Redesigning an antibody Fv against the S4 domain-containing protein YaaA

Target, YaaA from the Terrabacteria group: MEKITTEYITLQQFLKFSGIAQTGGEAKIFVKEKEIYVNDEKENRRGRKLYPGDKVKVDGKTFEVL

Starting Fv: VH: QVQLQESGPGLVKPSQTLSLTCTVSGYSISSYYVWNWIRQHPGKGLEWIGYIDRSGSTNYNPSLKSRVTISRDTSKNQFSLKLSSVTAADTAVYYCARDTLRSWYWGQGTLVTVSS VL: DVVMTQSPLSLPVTLGQPASISCRSSQSFLNGYVAALVEWFQQRPGQSPRLLIYGTSSRASGVPDRFSGSGSGTDFTLKISRVEAEDVGVYYCYQSLQTPFTFGQGTKLEIK

Modelled complex:
């Protein structure tokens, strides 16, 4: 198990790391097309910074950034 | 305040189609995350059936996928469950539910009995 | 499918005493950068489920502070520090890591 070593990951990176998107190109598309909520706020920016403890809901799935 | 209310026949004959509607008030089904159907078998636990999202895309429990259809009518602010070819194993209390990160809104549940 | 295994399935507790419910997943909820979260629901007799704990450890609105959640990886726990009569019911853990979303079998909490 590897922990995040940077201050944040972007929403686009999250979609890849979570397995929702298989490629960066797919993640780029999904950010615009899927209903994504960060800490209960709708989010559609691929560069949205996600910090440890942030919670993301997408496709009925709930994740926490480590 | 958000309220969800299930409606539909409480008794369904084997091999028929179970059909339920969830009427949502206080919020638009077009503006919320996902809209779930969940059931609870008598004396047993909860089973997720599937959801429909605000765009109309669906995702179903693979164990039920061949028999299940979830749909919506945005003009009536309703979403519905159809489960075909029912057997006694489908007897359960059926719930509709909306989930967000910090809260879930559940309907009151409706018992559907499959019996000849 | 991710299987959520609860123990115990039946939990008789004396009023005022602590209670603990375990939930184990068949797959790890960690992948280095993100973790899937566990929710806990309470279902009182004759009622619909209600959310107690979201995000593994956060209490939902209106939930007394005697309820707490913890865990990571495959092992998750719901604790009640001092059981009250209103806590009678069935408790379920829930995963949304992948479809089908699954619940634990339920733990029936009773006052003995």
């Amino acid at each position: 198990m590897e922990k995040i070593t940077t201050e944040y990951i972007t929403l686009q990176q999250f979609l890849k790391f979570s397995g929702i998107a298989q490629t960066g190109g797919e993640a780029k598309i999904f950010v615009k097309e899927k209903e994504i909520y960060v800490n209960d706020e709708k989010e559609n920016r691929r560069g949205r910074k996600l910090y440890p403890g942030d919670k993301v809901k997408v496709d009925g799935k709930t994740f926490e950034v480590l | 305040q958000v309220q969800l209310q299930e409606s539909g026949p409480g008794l369904v004959k084997p091999s028929q189609t179970l059909s339920l509607t969830c009427t949502v008030s206080g919020y638009s089904i077009s503006s919320y995350y996902v809209w779930n159907w969940i059931r609870q078998h008598p004396g047993k636990g909860l089973e997720w059936i599937g959801y429909i999202d605000r765009s109309g895309s669906t995702n179903y429990n693979p164990s039920l996928k061949s028999r299940v259809t979830i749909s919506r009518d945005t003009s009536k602010n309703q979403f519905s469950l159809k489960l075909s070819s029912v057997t006694a194993a489908d007897t359960a209390v059926y719930y509709c539910a909306r989930d967000t990160l910090r809260s879930w809104y559940w309907g009151q549940g409706t018992l559907v009995t499959v019996s000849s | 499918d991710v299987v959520m295994t609860q123990s115990p399935l039946s939990l008789p507790v004396t009023l005022g005493q602590p209670a603990s419910i375990s939930c184990r997943s068949s797959q790890s909820f960690l992948n280095g950068y993100v973790a899937a979260l566990v929710e806990w629901f309470q279902q009182r007799p004759g009622q619909s489920p209600r959310l107690l704990i979201y995000g593994t450890s956060s209490r939902a609105s209106g939930v007394p502070d005697r309820f707490s959640g913890s865990g990571s990886g495959t092992d998750f726990t719901l604790k009640i520090s001092r059981v009250e009569a209103e806590d009678v019911g069935v408790y379920y853990c829930y995963q949304s890591l992948q479809t089908p979303f699954t619940f634990g079998q339920g733990t029936k909490l009773e006052i003995k």

At the start, VL's CDR-L1 covers the target's helical F14, F17 and S18 and, with CDR-L3, follows the stretch from G60 to L66. VH meets a more polar patch around E35, Y37, D40 and K57. Binder residues are labelled VH or VL and numbered sequentially along each chain; unlabelled residues are the target's.

Every structure and outcome here is computed, and none comes from an experiment. Each variant is compared with the reference, the best design so far.

Q: VH Y32 grazes Y37, VL Y33 rests against I4 and F17 and pairs backbones with L66, and VL T99 has no steady target contact. What follows from VH Y32A, VL Y33M and VL T99I?

A: Predicted affinity rises, and this variant becomes the reference. VL M33 keeps F17 and the L66 backbone bond while trading I4 for I9. VH A32 grazes E35, and VL I99 stays off the target. Flexible methionine may suit this hydrophobic patch, but no swap can be credited alone.

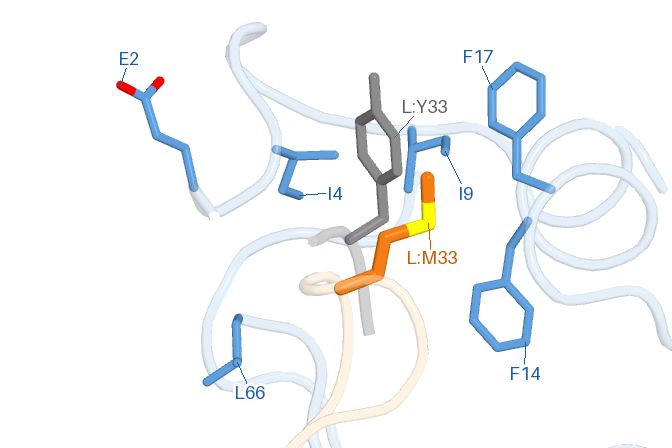
VL Y33M near I4, I9, F17 and L66, with the old side chain gray, the new one orange and target residues blue. Each close-up shows one of several predicted models, with close polar atoms joined by dashes; only those that persist from model to model count as bonds in the text.

Q: In CDR-H2, VH Y51 hydrogen-bonds to the backbone of D59; in CDR-H3, the backbone of VH T100 bonds to K57. How do VH Y51G and VH T100K fare?

A: Predicted affinity falls sharply, and the complex cannot be modelled reliably. Glycine removes a bonding side chain, and the new lysine may repel K57; either could be responsible.

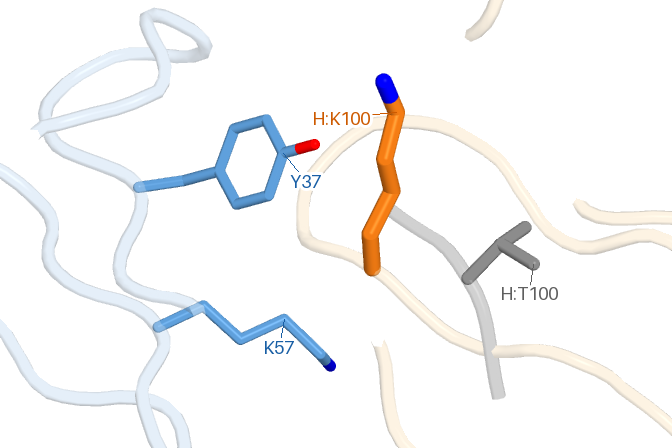
VH T100K beside Y37 and K57.

Q: VH V34 sits against D59, while framework VL Y54 brushes D40 and VL S57 brushes K55. What about VH V34Y, VL Y54M and VL S57N?

A: Predicted affinity falls, and the binding arrangement is uncertain. Tyrosine may be too large for the space beside D59, though the other swaps could contribute.

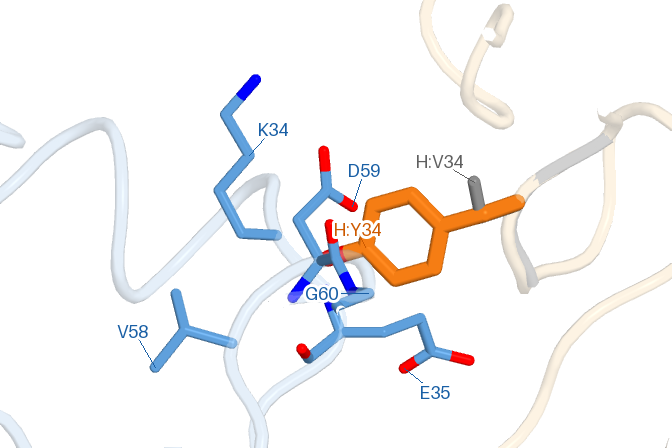
VH V34Y overlaid on the reference pose, near K34, E35 and D59.

Q: VL S96, in CDR-L3, hydrogen-bonds to T62 and to the backbones of G60 and T62. What does VL S96G do?

A: This swap alone brings a steep fall in predicted affinity, with no dependable model of the complex. Glycine lacks the hydroxyl and loosens the backbone, which probably undoes the bonding along the target's strand.

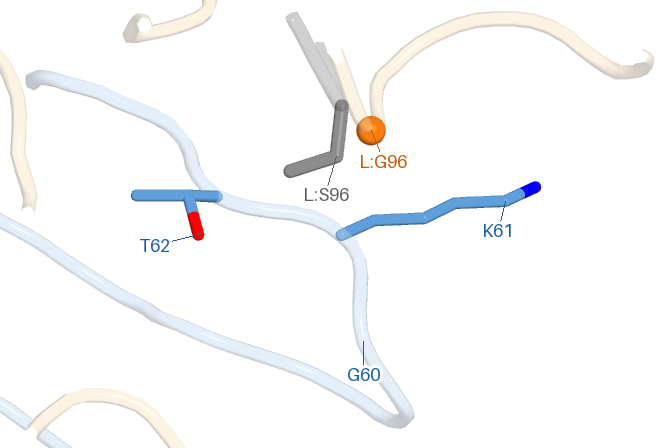
VL S96G beside G60, K61 and T62.

Q: VL L37, in CDR-L1, lies against K55, F63 and E64. What happens with VL L37Y?

A: Predicted affinity falls. Tyrosine keeps those neighbours and adds T62, so lost contacts do not explain the result. A rigid ring may fit this strand surface less comfortably than leucine.

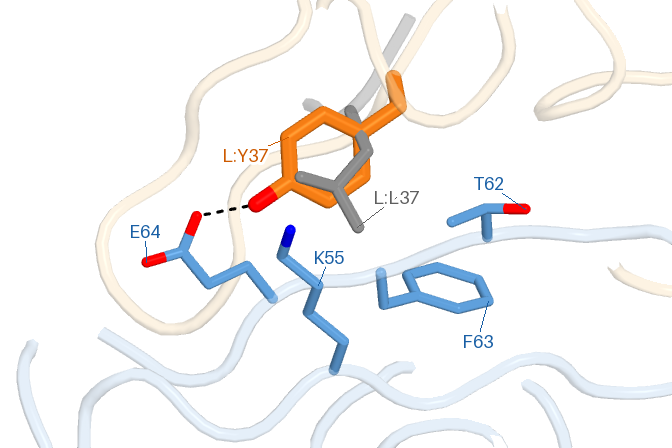
VL L37Y among K55, T62, F63 and E64.

Q: VH S57, in CDR-H2, only skims K34. How does VH S57R compare?

A: Predicted affinity falls a long way, and no trustworthy pose emerges. A long, positive side chain may crowd or repel K34, so even a marginal position can restrict what fits.

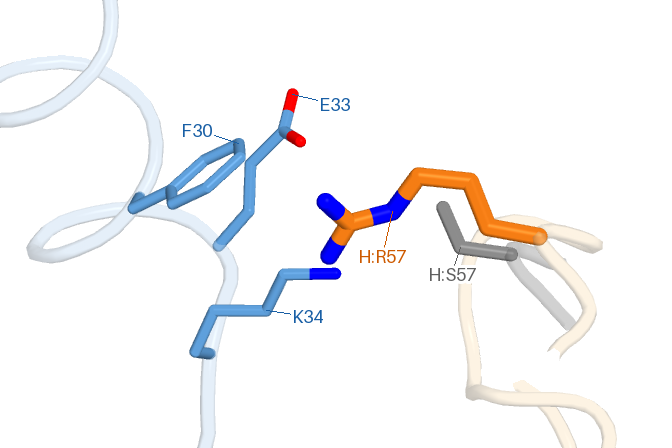
VH S57R overlaid on the reference pose, near F30, E33 and K34.

Q: VL G32 lightly touches E2, K3 and L66, VL S57 brushes K55, and VL S96 bonds to G60 and T62. What comes of VL G32W, VL S57Y and VL S96H?

A: There is a large fall in predicted affinity, and the Fv's placement is unresolved. All three swaps add bulk. Losing VL S96 is a plausible cause, given the glycine result, but it is not isolated here.

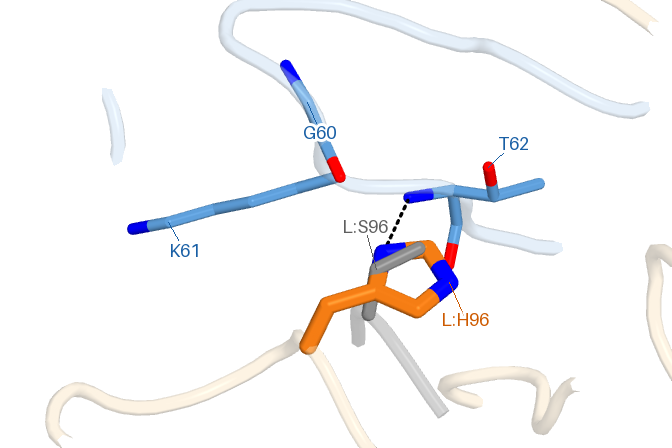
VL S96H beside G60, K61 and T62.

Q: VH L101, in CDR-H3, leans on Y37 and D40, and VL N31 hydrogen-bonds to the backbone of F17. What do VH L101M and VL N31A do?

A: Predicted affinity falls heavily, leaving no reliable pose. Alanine cannot make asparagine's side-chain bond, and methionine lacks leucine's branched shape; their effects cannot be separated.

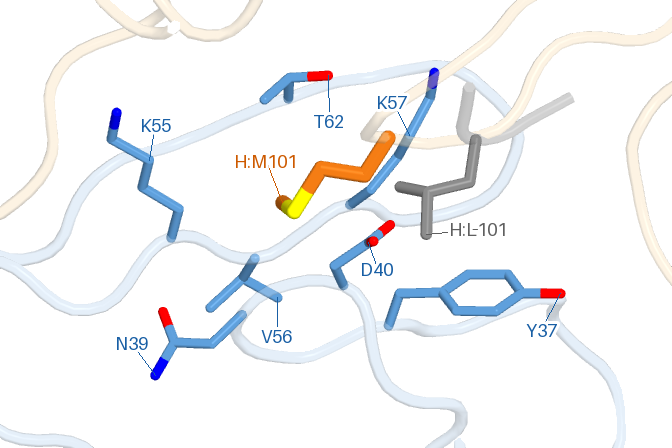
VH L101M near Y37, N39, D40 and K57.

Q: VH A32 grazes E35, VH L101 meets Y37 and D40, and VL L37 meets K55, F63 and E64. How do VH A32L, VH L101F and VL L37F fare?

A: Again predicted affinity falls sharply, and the docking is uncertain. Each side chain grows, so crowding is plausible, in keeping with the earlier ring at VL 37.

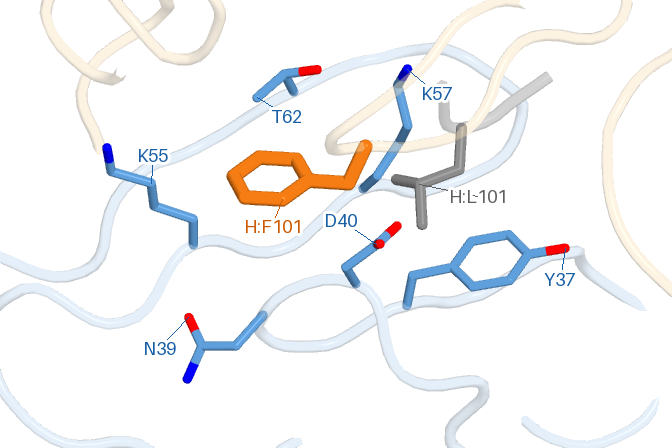
VH L101F near Y37, N39, D40 and K57.

Q: With VH L101 lying against Y37 and D40, what does VH L101D do alone?

A: Predicted affinity falls steeply, without a credible pose. Aspartate probably gives up hydrophobic contact and repels D40. Methionine and phenylalanine also appeared in losing variants, so shape may matter as well as charge.

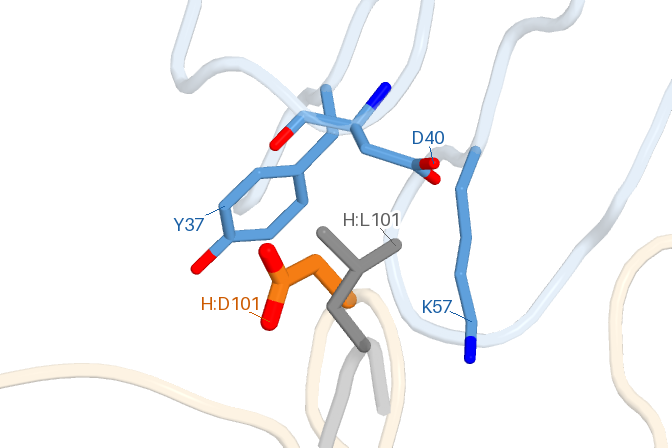
VH L101D beside Y37, D40 and K57.

Q: VL L97, in CDR-L3, rests on F63. What is the effect of VL L97K?

A: Predicted affinity rises greatly, making this the reference. Lysine still lies against F63, presumably through its hydrocarbon stem. Elsewhere, VH Y33 gains Y37, VH D99 gains K57, and VH L101 trades Y37 for N39, while VH R54 and VH T100 lose hydrogen bonds. The local contact does not explain the gain; the Fv may have settled differently.

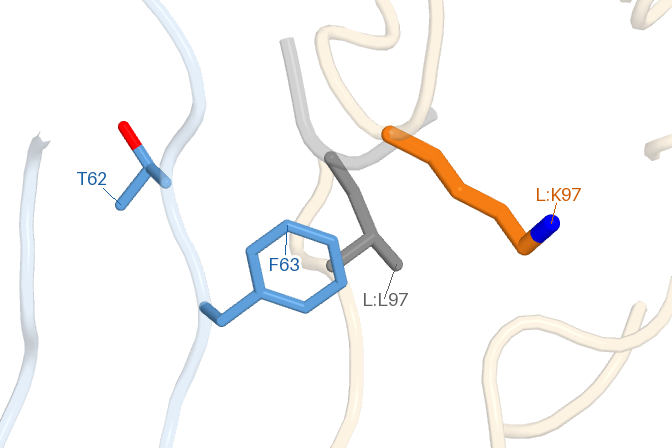
VL L97K beside T62 and F63.

Q: VH Y33 lies against Y37, while VH R102 forms a salt bridge with D40 and bonds to the backbone of N39. What follows from VH Y33K and VH R102G?

A: A large fall in predicted affinity follows. VH K33 makes a backbone hydrogen bond to E35 but loses Y37, and VH G102 has no lasting target contact. Both the aromatic contact and the charge pair are gone, and either may matter.

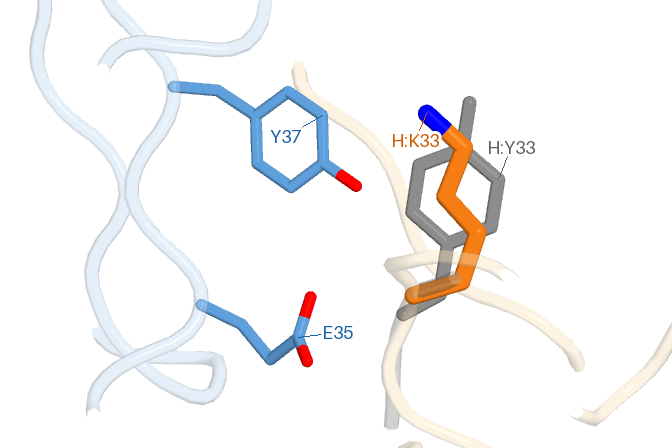
VH Y33K beside E35 and Y37.

Q: VL K97 touches F63, and VL F101 covers G60 and K61. What about VL K97L with VL F101Y?

A: Predicted affinity falls far, and the pose becomes unreliable. Undoing the favorable lysine swap probably costs much of this, so the effect of tyrosine's added hydroxyl remains unclear.

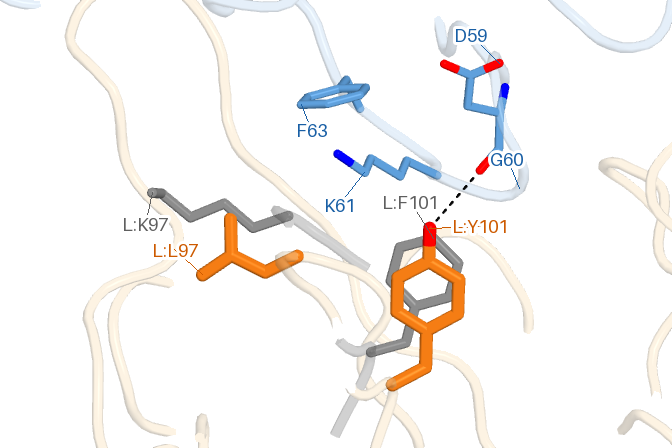
VL F101Y and VL K97L near D59, G60, K61 and F63.

Q: VL G32, in CDR-L1, now just grazes L66. What does VL G32Y do?

A: Predicted affinity rises, and the variant becomes the reference. Tyrosine lies against E2 and F17, VL N31 gains a bond to the backbone of S18, and VL M33 reaches K3. The ring probably covers surface that glycine left bare. Tryptophan here came with other swaps, so its variant did not show that this position rejects rings.

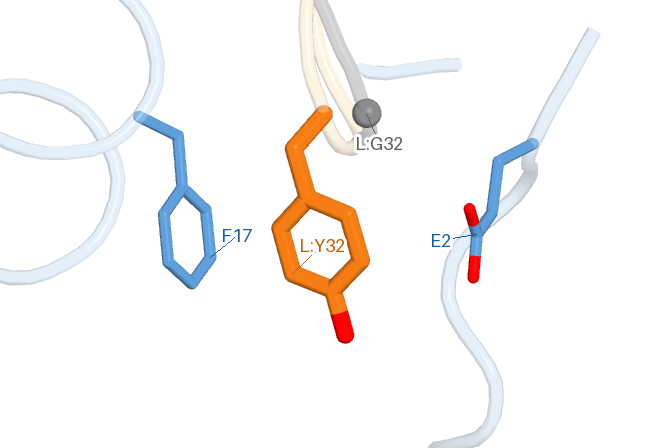
VL G32Y beside E2 and F17.

Q: VL M33 contacts K3, I4 and F17 and pairs backbones with L66; VL V34 nestles against F14, F17 and S18. How do VL M33I and VL V34W fare?

A: Predicted affinity falls sharply, with no well-defined complex. Tryptophan may overfill valine's space against the helix, or branched isoleucine may disturb the loop.

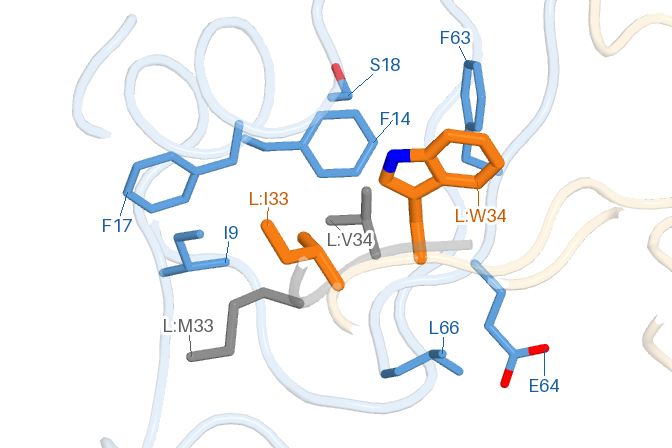
VL M33I and VL V34W near F14, F17, S18 and L66.

Q: VL L30, in CDR-L1, touches M1 and L66. What happens with VL L30V?

A: The fall in predicted affinity is large. Valine contacts F63 instead. VH gains interactions with D59 and K34 but loses the Y37, K57 and N39 contacts that arrived with VL L97K. The shorter side chain may miss the target's chain ends and let the whole Fv shift.

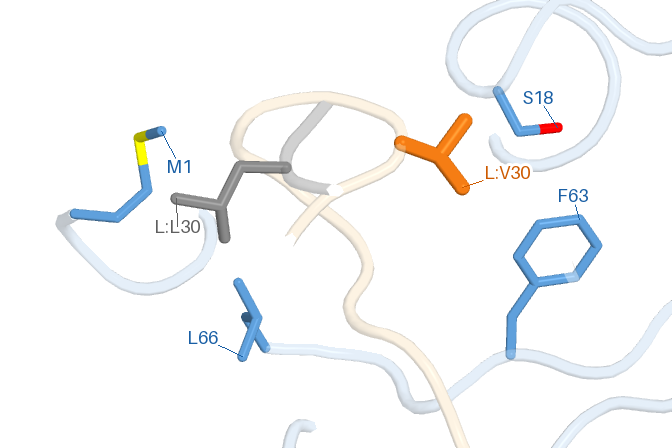
VL L30V among M1, S18, F63 and L66.

Q: VH Y51 touches D59 and bonds to its backbone, while VH D53 sits near that same negative residue. What do VH Y51W and VH D53R do?

A: Predicted affinity rises, giving a new reference. Tryptophan preserves tyrosine's contacts. Arginine forms a salt bridge with D59 and lies along E33, K34 and E35, although K34 shares its charge. VH Y33 and VH V34 gain contacts, while VH R102 loses some contact with D40. Replacing repulsion with attraction is a likely reason, but neither swap was tried alone.

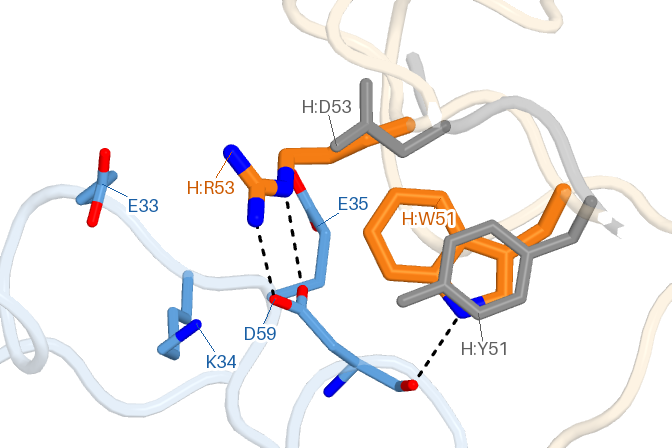
VH D53R and VH Y51W near E33, K34, E35 and D59.

Q: VL Y32 rests against E2 and F17, and VL G55, in CDR-L2, skims K55. What comes of VL Y32R and VL G55R?

A: Predicted affinity falls, so the reference stands. VL R32 forms a salt bridge with E2 and keeps F17; VL R55 bridges to D40 and presses against K55. VH contacts rearrange, with losses at E35 and N39. The new salt bridges may not repay those losses or the positive charge placed beside K55.

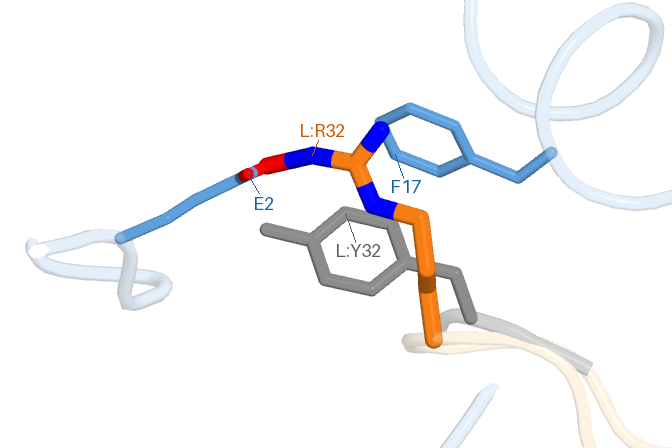
VL Y32R beside E2 and F17.

The best design overall carries VH Y32A, VH Y51W, VH D53R, VL G32Y, VL Y33M, VL L97K and VL T99I. Its predicted affinity is far above the start's, and its interface is modelled with confidence.

Final Fv: VH: QVQLQESGPGLVKPSQTLSLTCTVSGYSISSAYVWNWIRQHPGKGLEWIGWIRRSGSTNYNPSLKSRVTISRDTSKNQFSLKLSSVTAADTAVYYCARDTLRSWYWGQGTLVTVSS VL: DVVMTQSPLSLPVTLGQPASISCRSSQSFLNYMVAALVEWFQQRPGQSPRLLIYGTSSRASGVPDRFSGSGSGTDFTLKISRVEAEDVGVYYCYQSKQIPFTFGQGTKLEIK

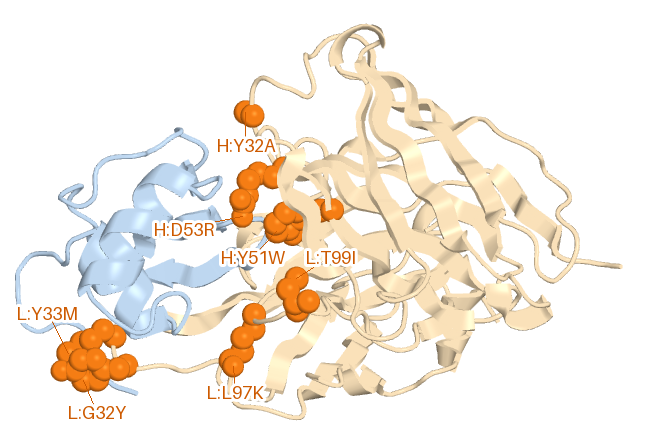
The final complex, with the target pale blue, the binder pale orange and side chains that differ from the start as orange spheres.

Against this target, the predictions favor a CDR-L1 that pairs backbones with T62, E64 and L66 and covers the hydrophobic patch around F17. They favor leucine at VL 30 and VL 37 and tyrosine at VL 32, while the best design also holds asparagine, methionine and valine at VL 31, 33 and 34. In CDR-L3 they favor serine at VL 96, bonding to G60 and T62, and lysine at VL 97, for reasons the contacts leave unclear.

On the polar side, the favored design matches charges: VH R53 with D59, VH R54 with E35, VH R102 with D40 and VH D99 with K57. Aromatic rings at VH 33 and VH 51 and leucine at VH 101 supply the surrounding fit, though only the leucine was tested by a lone swap.

The predictions disfavor aspartate at VH 101, arginine at VH 57, glycine at VL 96, valine at VL 30 and a ring at VL 37. They also caution against assuming that extra bulk or another salt bridge will help when the contacts around it may shift.